Target, a bacterial protein containing a pyrroline-5-carboxylate reductase catalytic N-terminal domain: METIAREPTIKIAIIGAGNVGRALGGAWSGGHAVTYGVRNPDNPKYGDLGAPASTSAAAVGGSDIVVLCTPWDTTRDALHECGDLSGTVLMDCTNPLTPDLTALTVGHTTSAAEQIAQWAPGAPVCKAMNQIGSPMMNHPRLPGTPVMFLCGDDGAKEVATPLVAELGFETVDAGDLTVARLLEPYGLLWIHLALRRGLGTDFAFALLRGTAGE

Starting minibinder, 63 residues: MDEEEFAERLEIILEIFKEFREIQGFDPDDPESNRKAVEQFMDVIGNAFPEEQEDIIEEALLE

Computed backbone of the complex, before any changes:
């Protein structure tokens, strides 16, 4: 009798149950053990998440990856509520937006992802899933395969990459965590096109490669 | 964020929504068209706001 190998089931803590958190948690809950970390887990509004809600500290406990889906201005507090994150892989999905959604509050010589790494010392961090709107995060219905860039610590990218690929993206390793200084403005470009250039939410970026070296 | 800061932010978001709705060609006088505009707008702004503020914003945009 042959044994068929499958993708390992892992434990995923989704911090924040807004639109992004629900999109990612819903997408991964079919194949993985998802728990939402929220401030008031007994609120009946969480009854339709399709996965358990708990405090952030409880959700983080025993998790293979913690996915940050919080607003930027509350992310530091959310990390504090997670407790000790040393050795715990973090996926940063945040966008450090100004209140009018037109610019970033950090950049140039730093990034939101790098600041998250400073606030969660000892946690391997990667940045991904900040590059597309929530309706396009689970098997986007587009002609072709959209790209998702990941940057960060190698240990974090090793865990995150198969999860992002499961969502229907071509994954591209963009480098170390300082590349978040590029990916965060790249995410803002998507938002700008959606809000101000008429594209709405029904689009994604793709990486087209040439064949000239064949 | 206190009530005054949120109220000022909501006014900014309402103006951005009105521009978005016009650019996308939604009809502000058709309730179904406006509901679709609000849904799409909230999807774009994703995790920009705490969850409880999202509900308040969405309700305000539907009015």
């Amino acid at each position: 009798m042959e044994t068929i190998a499958r993708e390992p089931t892992i434990k995923i803590a989704i911090i924040g149950a807004g639109n992004v958190g629900r999109a990612l948690g819903g997408a991964w809950s079919g194949g993985h053990a998802v728990t939402y970390g929220v401030r008031n887990p007994d609120n009946p509004k969480y009854g339709d998440l399709g996965a358990p809600a708990s405090t952030s500290a409880a959700a983080v406990g025993g998790s293979d990856i913690v996915v940050l889906c919080t607003p930027w201005d509350t992310t530091r507090d959310a990390l504090h509520e997670c407790g000790d994150l040393s050795g715990t892989v973090l996926m940063d999905c945040t966008n450090p937006l100004t209140p009018d959604l037109t610019a970033l509050t950090v950049g140039h010589t730093t990034s939101a992802a790098e600041q998250i790494a400073q606030w969660a010392p000892g946690a391997p961090v990667c940045k991904a899933m900040n590059q597309i709107g929530s309706p396009m995060m689970n098997h986007p219905r587009l002609p072709g395969t959209p790209v998702m860039f990941l940057c960060g610590d190698d240990g974090a990218k090793e865990v995150a990459t198969p999860l992002v690929a499961e969502l229907g993206f071509e994954t591209v390793d963009a480098g170390d965590l300082t590349v978040a200084r590029l990916l965060e403005p790249y995410g803002l470009l998507w938002i700008h096109l959606a809000l101000r250039r008429g594209l709405g939410t029904d689009f994604a970026f793709a990486l087209l490669r040439g064949t000239a070296g064949e | 964020m206190d009530e005054e800061e949120f109220a000022e932010r909501l006014e900014i978001i309402l103006e951005i929504f009105k521009e978005f709705r016009e650019i996308q060609g939604f009809d502000p006088d058709d309730p179904e068209s406006n509901r679709k505009a609000v849904e799409q707008f909230m999807d774009v702004i994703g995790n920009a706001f705490p969850e409880e503020q999202e509900d308040i914003i969405e309700e305000a945009l539907l009015e």

The site on the target includes a largely hydrophobic helix face (Trp190, Ala194, Leu195), the Pro99–Leu101 loop, and a more polar region formed by Ala17–Val20, Lys45, Tyr46 and Cys69–Asp73. The binder meets it with three helices and the loop joining helices 2 and 3. Nothing here is measured in a lab: every structure and every effect comes from a prediction model.

In round 1, the binder mutation Ile23Glu is predicted to impair binding. Ile23, in helix 1, rests against target Arg196, whereas glutamate only grazes that residue and forms no salt bridge. Binder Gln24 gains a hydrogen bond to the target backbone, but binder Gln40 loses target Thr201. Nonpolar contact with the arginine seems more useful here than an opposite charge. The starting design remains the running best.

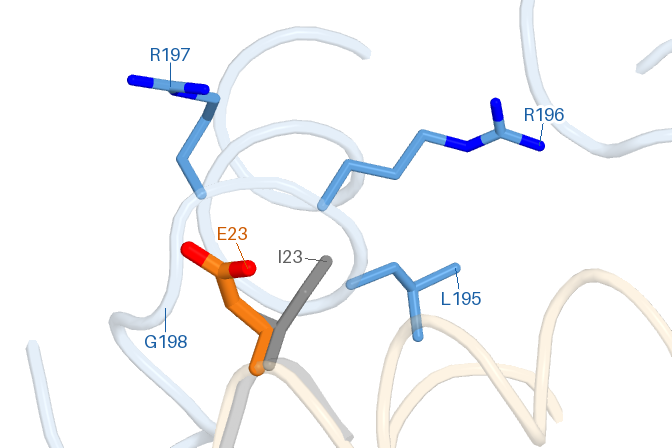
Ile23Glu near target Leu195, Arg196, Arg197 and Gly198, with the old side chain gray, the new one orange and target residues blue. Only one of the repeated predictions is pictured each time, with dashes for its possible hydrogen bonds; the discussion ignores those that don't recur across predictions.

Round 2 tries Ile16Leu, and predicted binding is essentially unchanged. This helix 1 side chain trades contact with target Asp100 for the neighboring Leu101, which suggests that either aliphatic shape fits. The mutation is not kept.

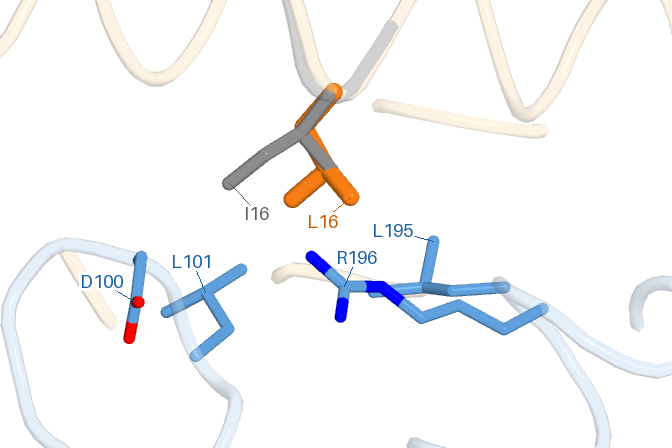
Ile16Leu with target Asp100, Leu101, Leu195 and Arg196.

Asn47Val, in round 3, is computed to be unfavorable. From the binder's loop, Asn47 lies against target Val20, Cys69 and Thr70, while valine retains only Val20. A new hydrogen bond from binder Asp43 to target Asn19 does not make up the difference. The short, branched valine probably fits these target loops less well, and Asn47 stays.

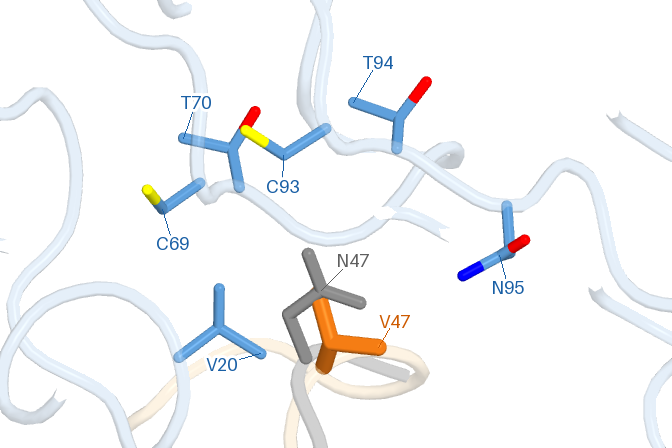
Asn47Val among target Val20, Cys69, Thr70 and Cys93–Asn95.

In round 4, Ile13Val makes no appreciable difference to predicted binding. Shortening this helix 1 side chain removes its contact with target Leu101, and binder Arg9 also comes away from target Pro99. Both contacts appear dispensable, but the running best is left as it is.

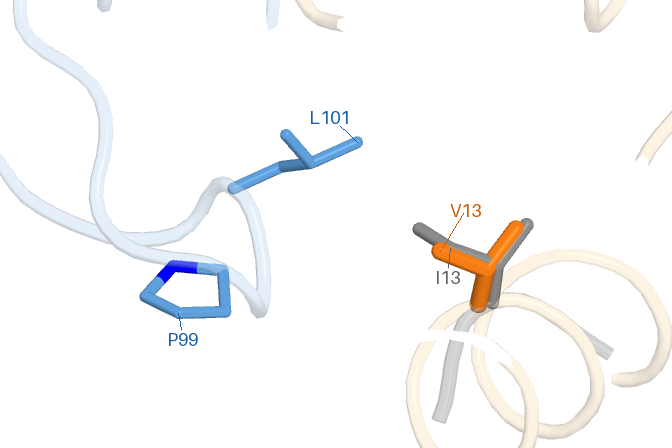
Ile13Val beside target Pro99 and Leu101.

Round 5 introduces Arg9Gly, a predicted loss. Arg9 in helix 1 forms a salt bridge with target Asp73 and leans on target Pro99, whereas glycine makes no lasting contact. The missing charge pair is a likely cause, and the flexibility of glycine may also weaken the helix. Arg9 is retained.

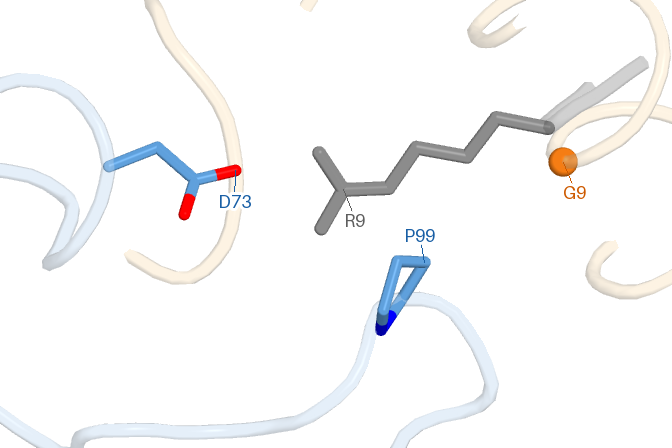
Arg9Gly with target Asp73 and Pro99.

Round 6 combines Val44Tyr/Glu51Tyr, and the design is predicted to bind far worse. In helix 2, Tyr44 keeps the valine's contacts with target Trp190, Ala194 and Leu195 and adds hydrogen bonds to the backbone of Gly200 and Thr201. In helix 3, Tyr51 spreads onto target Gly18 and Arg22 but gives up the glutamate's salt bridge to Lys45 and hydrogen bond to Tyr46. Binder Gln40, Ile45 and Pro50 lose contact with target Thr201, Leu101 and Pro71, respectively. The bulky rings may push their neighbors out of place, though neither mutation can be blamed alone. Both are discarded.

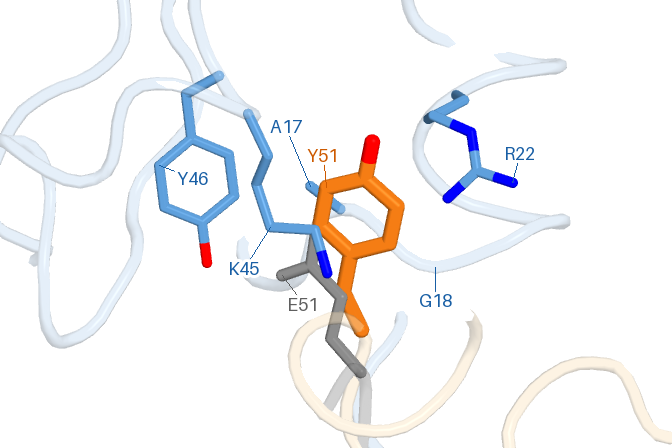
Glu51Tyr with target Ala17, Gly18, Arg22, Lys45 and Tyr46.

With Ala48Gln in round 7, the design is more likely to bind, by the model. The alanine in the binder's loop scarcely reaches the target. Glutamine extends to target Leu97 and hydrogen-bonds to the backbone of Asn95. Nearby, binder Val44 picks up target Ile191, while binder Gln40 loses target Thr201. A longer side chain with an amide tip appears to span a gap and satisfy a backbone polar group. This design becomes the running best.

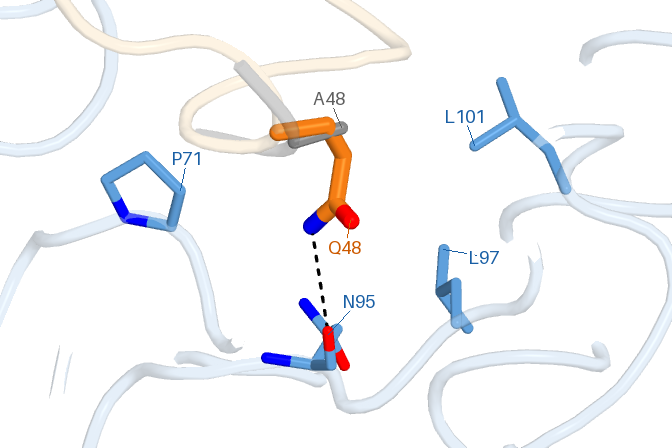
Ala48Gln among target Pro71, Asn95, Leu97 and Leu101.

Round 8 tests Asp43Gly, which is computed to be favorable. Asp43 in helix 2 sits against target Pro135, while glycine instead makes a backbone-to-backbone hydrogen bond with target Ser134. Removing the side chain plausibly lets the main chains approach. Binder Asn47 gains a hydrogen bond to the backbone of target Cys93, and binder Phe20 and Glu54 reach target Ala194 and Gly18, respectively. The predicted gain comes even though binder Glu19 and Glu51 lose their salt bridges to target Arg196 and Lys45. Gly43 is carried forward with Gln48.

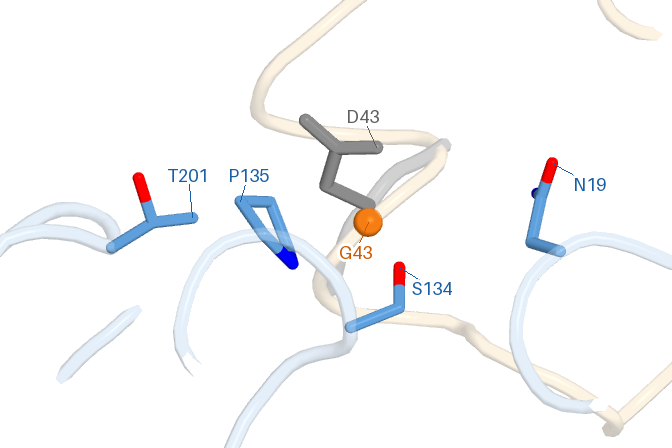
Asp43Gly with target Asn19, Ser134, Pro135 and Thr201.

Glu51Gln, in round 9, is computed to be about neutral. The hydrogen bond from this position moves from target Tyr46 to Lys45, contact with target Ala17 persists, and binder Asn47 loses target Thr70. Since Glu51 has no salt bridge in the running best, removing its charge may cost little. The mutation is not adopted.

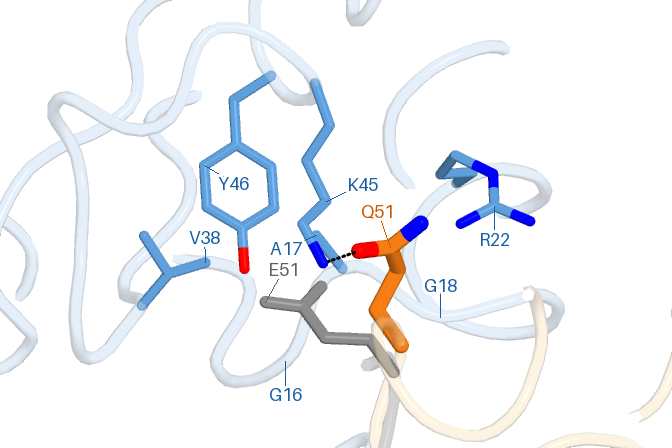
Glu51Gln near target Ala17, Gly18, Lys45 and Tyr46.

In round 10, Val44Ile/Glu51Asp is predicted to improve binding. Ile44 preserves the valine's contacts with target Trp190, Ile191, Ala194 and Leu195 and extends to Thr201. Asp51 keeps the hydrogen bond to target Tyr46, restores the salt bridge to Lys45, and adds backbone-mediated hydrogen bonds with Ala17 and Lys45. Binder Asp55 also pairs with that lysine. Fuller hydrophobic packing and a better-placed carboxylate could each contribute, but their effects cannot be separated. Both mutations enter the running best.

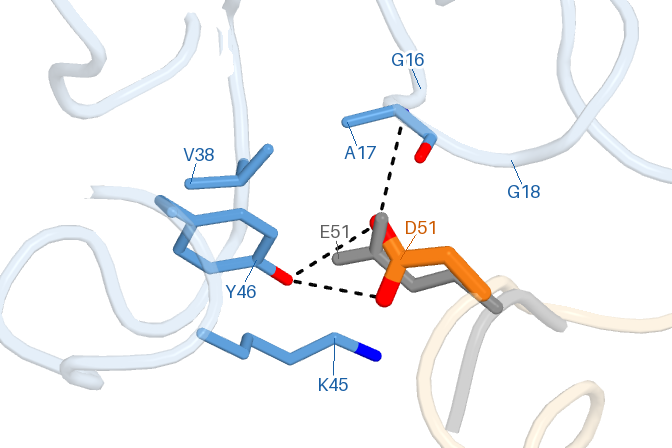
Glu51Asp with target Gly16–Gly18, Val38, Lys45 and Tyr46.

Round 11 makes Ile16Thr, with little change in predicted binding. Ile16 now contacts target Asp100, Leu101 and Leu195, whereas the smaller, polar threonine only skims the surface. Binder Gln48 leaves target Leu97 and shifts its hydrogen bond from the backbone of target Asn95 to that of Thr98. As with leucine earlier, position 16 looks tolerant. The running best keeps isoleucine.

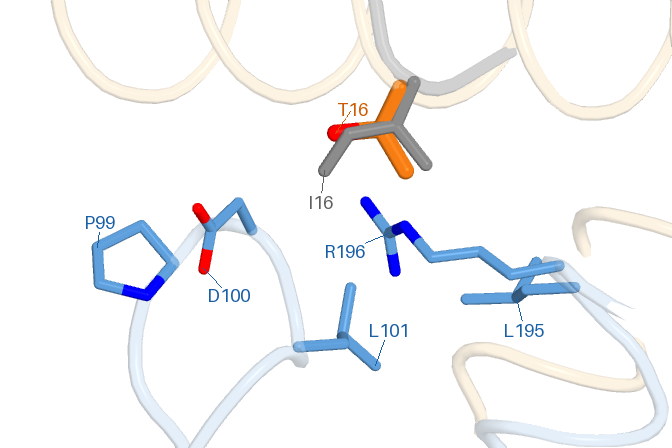
Ile16Thr with target Pro99–Leu101, Leu195 and Arg196.

In round 12, Glu19Asp is predicted to bind about as well as the running best. Glu19 in helix 1 only brushes target Arg196, and the shorter aspartate has no stable partner on the target, so there is apparently little to lose. Glu19 stays.

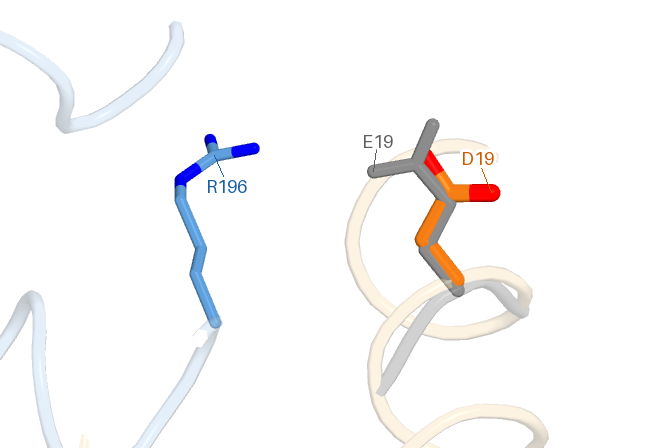
Glu19Asp beside target Arg196.

Round 13 pairs Ile12Glu/Ile44Leu, and the result is a predicted loss. Ile12 in helix 1 covers target Pro99 and Asp100, but glutamate keeps only Pro99, perhaps repelled by the aspartate. Leu44 holds target Ala194 and Leu195 while losing Trp190, Ile191 and Thr201. The salt bridge from binder Arg9 to target Asp73 also disappears. Either the added charge or the altered branching could be responsible, and neither mutation is kept.

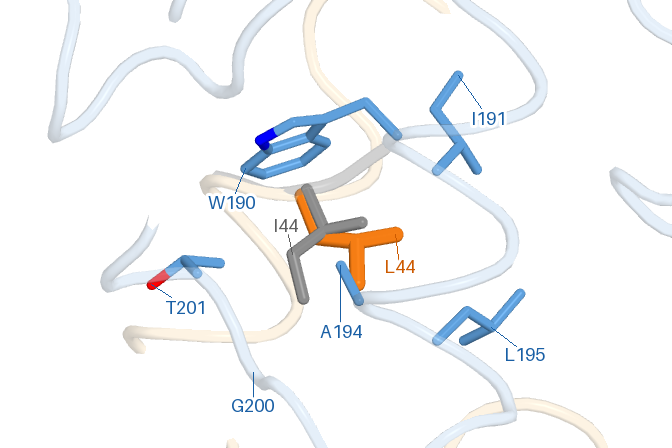
Ile44Leu with target Trp190, Ile191, Ala194, Leu195, Gly200 and Thr201.

Ile13Pro, in round 14, makes the design less likely to bind, by the model. Ile13 is by now only in marginal contact with target Pro99 and Leu101, and proline has no steady contact. Valine also lacked one without penalty, so the likelier cause is that proline, with no backbone NH, distorts helix 1. Binder Ile44 loses target Ile191 as well, consistent with a wider shift. The mutation is dropped.

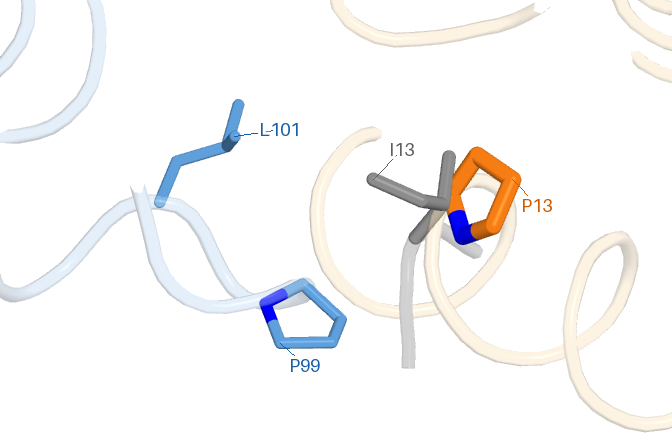
Ile13Pro near target Pro99 and Leu101.

Round 15 tries Phe49Ala, which is predicted to impair binding. Either residue at this loop position makes only a glancing contact with target Pro71, so direct contacts do not explain the result. However, binder Gln48 loses its hydrogen bond to target Asn95, and binder Asp51 its salt bridge to target Lys45. The ring may support the loop shape that positions those residues. Phe49 is retained.

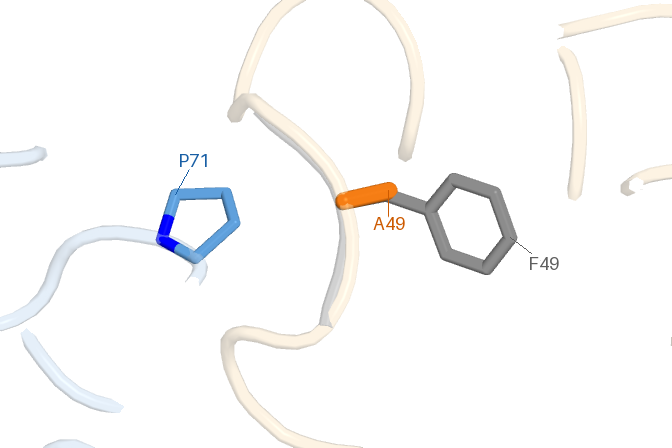
Phe49Ala beside target Pro71.

In round 16, Glu19Arg/Glu54Lys is computed to be unfavorable. Arg19 gives up the glutamate's faint contact with target Arg196. In helix 3, Glu54 lies on target Gly18 and hydrogen-bonds to the backbone of Asn19, which lysine hardly reaches. Binder Met42 also loses its hydrogen bond to target Asn19, although binder Gly43 and Asn47 gain others. A carboxylate can accept a bond from a backbone NH and lysine cannot, which may matter at position 54, but the two charge reversals are not tested separately. Both are set aside.

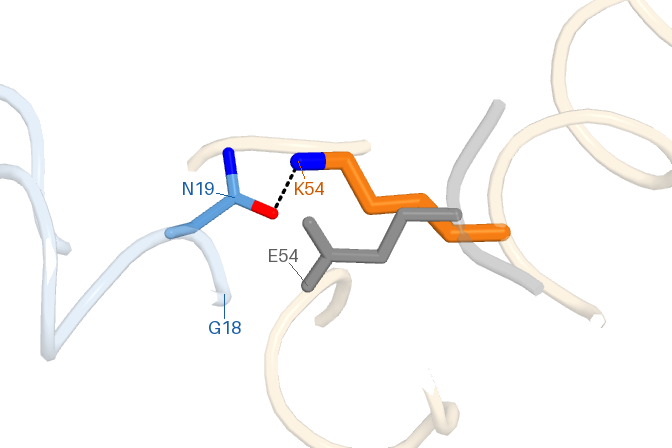
Glu54Lys with target Gly18 and Asn19.

With Asn47Gln/Phe49Leu in round 17, the design is predicted to bind worse. The longer Gln47 hydrogen-bonds to the backbone of target Gly18 and Asn19 in place of Cys93, and it leaves Val20. Leu49, like phenylalanine, only grazes target Pro71. Binder Pro50 loses that proline, and the Gln48 hydrogen bond and Asp51 salt bridge vanish as they do with Phe49Ala. The parallel suggests a disturbed binder loop, though either mutation may contribute. Neither is carried forward.

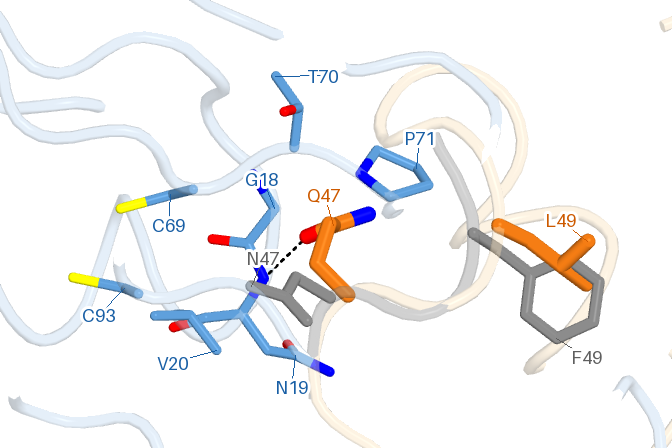
Asn47Gln/Phe49Leu among target Gly18–Val20, Cys69–Pro71 and Cys93.

Round 18 introduces Ile44Leu/Asp51Glu, a predicted loss. Leu44 again lacks the isoleucine's contact with target Ile191. Glu51 keeps most of the aspartate's interactions, including the salt bridge, but not the backbone hydrogen bond to target Lys45. Binder Ile16 and Ile45 come off target Leu101, and binder Gln40 off target Thr201. Since charge and hydrophobicity are conserved, side-chain shape probably matters at one or both positions. The running best stands.

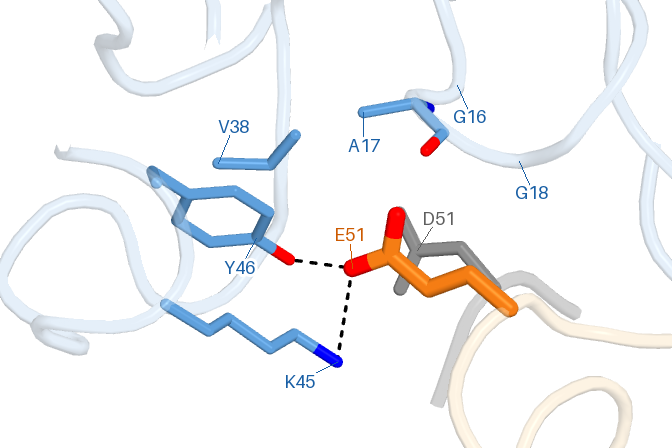
Asp51Glu with target Gly16–Gly18, Val38, Lys45 and Tyr46.

The best design overall carries Asp43Gly/Val44Ile/Ala48Gln/Glu51Asp. It is predicted to bind far better than the starting design, and its interface is modelled with confidence.

Final sequence: MDEEEFAERLEIILEIFKEFREIQGFDPDDPESNRKAVEQFMGIIGNQFPDEQEDIIEEALLE

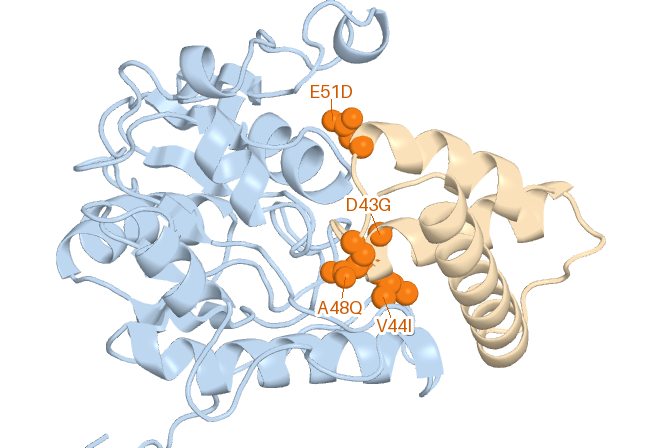
The whole final complex, with the target pale blue, the binder pale orange and the side chains that differ from the start as orange spheres.

Against this target, the predictions favor an interface centered on the end of binder helix 2, the following loop and the start of helix 3. They prefer glycine at position 43, next to the backbone of target Ser134, and the amides of binder Asn47 and Gln48, which bond to the backbone of target Cys93 and Asn95. They also favor, as a pair, a beta-branched isoleucine at 44 on the target's Trp190–Leu195 helix face and a short acidic residue at 51 beside target Ala17, Lys45 and Tyr46. Binder Arg9 is worth keeping opposite target Asp73, as are binder Phe49, apparently for loop support, and, less certainly, Ile12 and Glu54. Position 23 does better with isoleucine than with glutamate, while positions 13, 16 and 19 tolerate modest substitutions.

The predictions disfavor glycine at 9, proline at 13, valine at 47 and alanine at 49. They also disfavor the joint charge reversal at 19 and 54, glutamine at 47 together with leucine at 49, both combinations containing leucine at 44 and, most strongly, paired tyrosines at 44 and 51.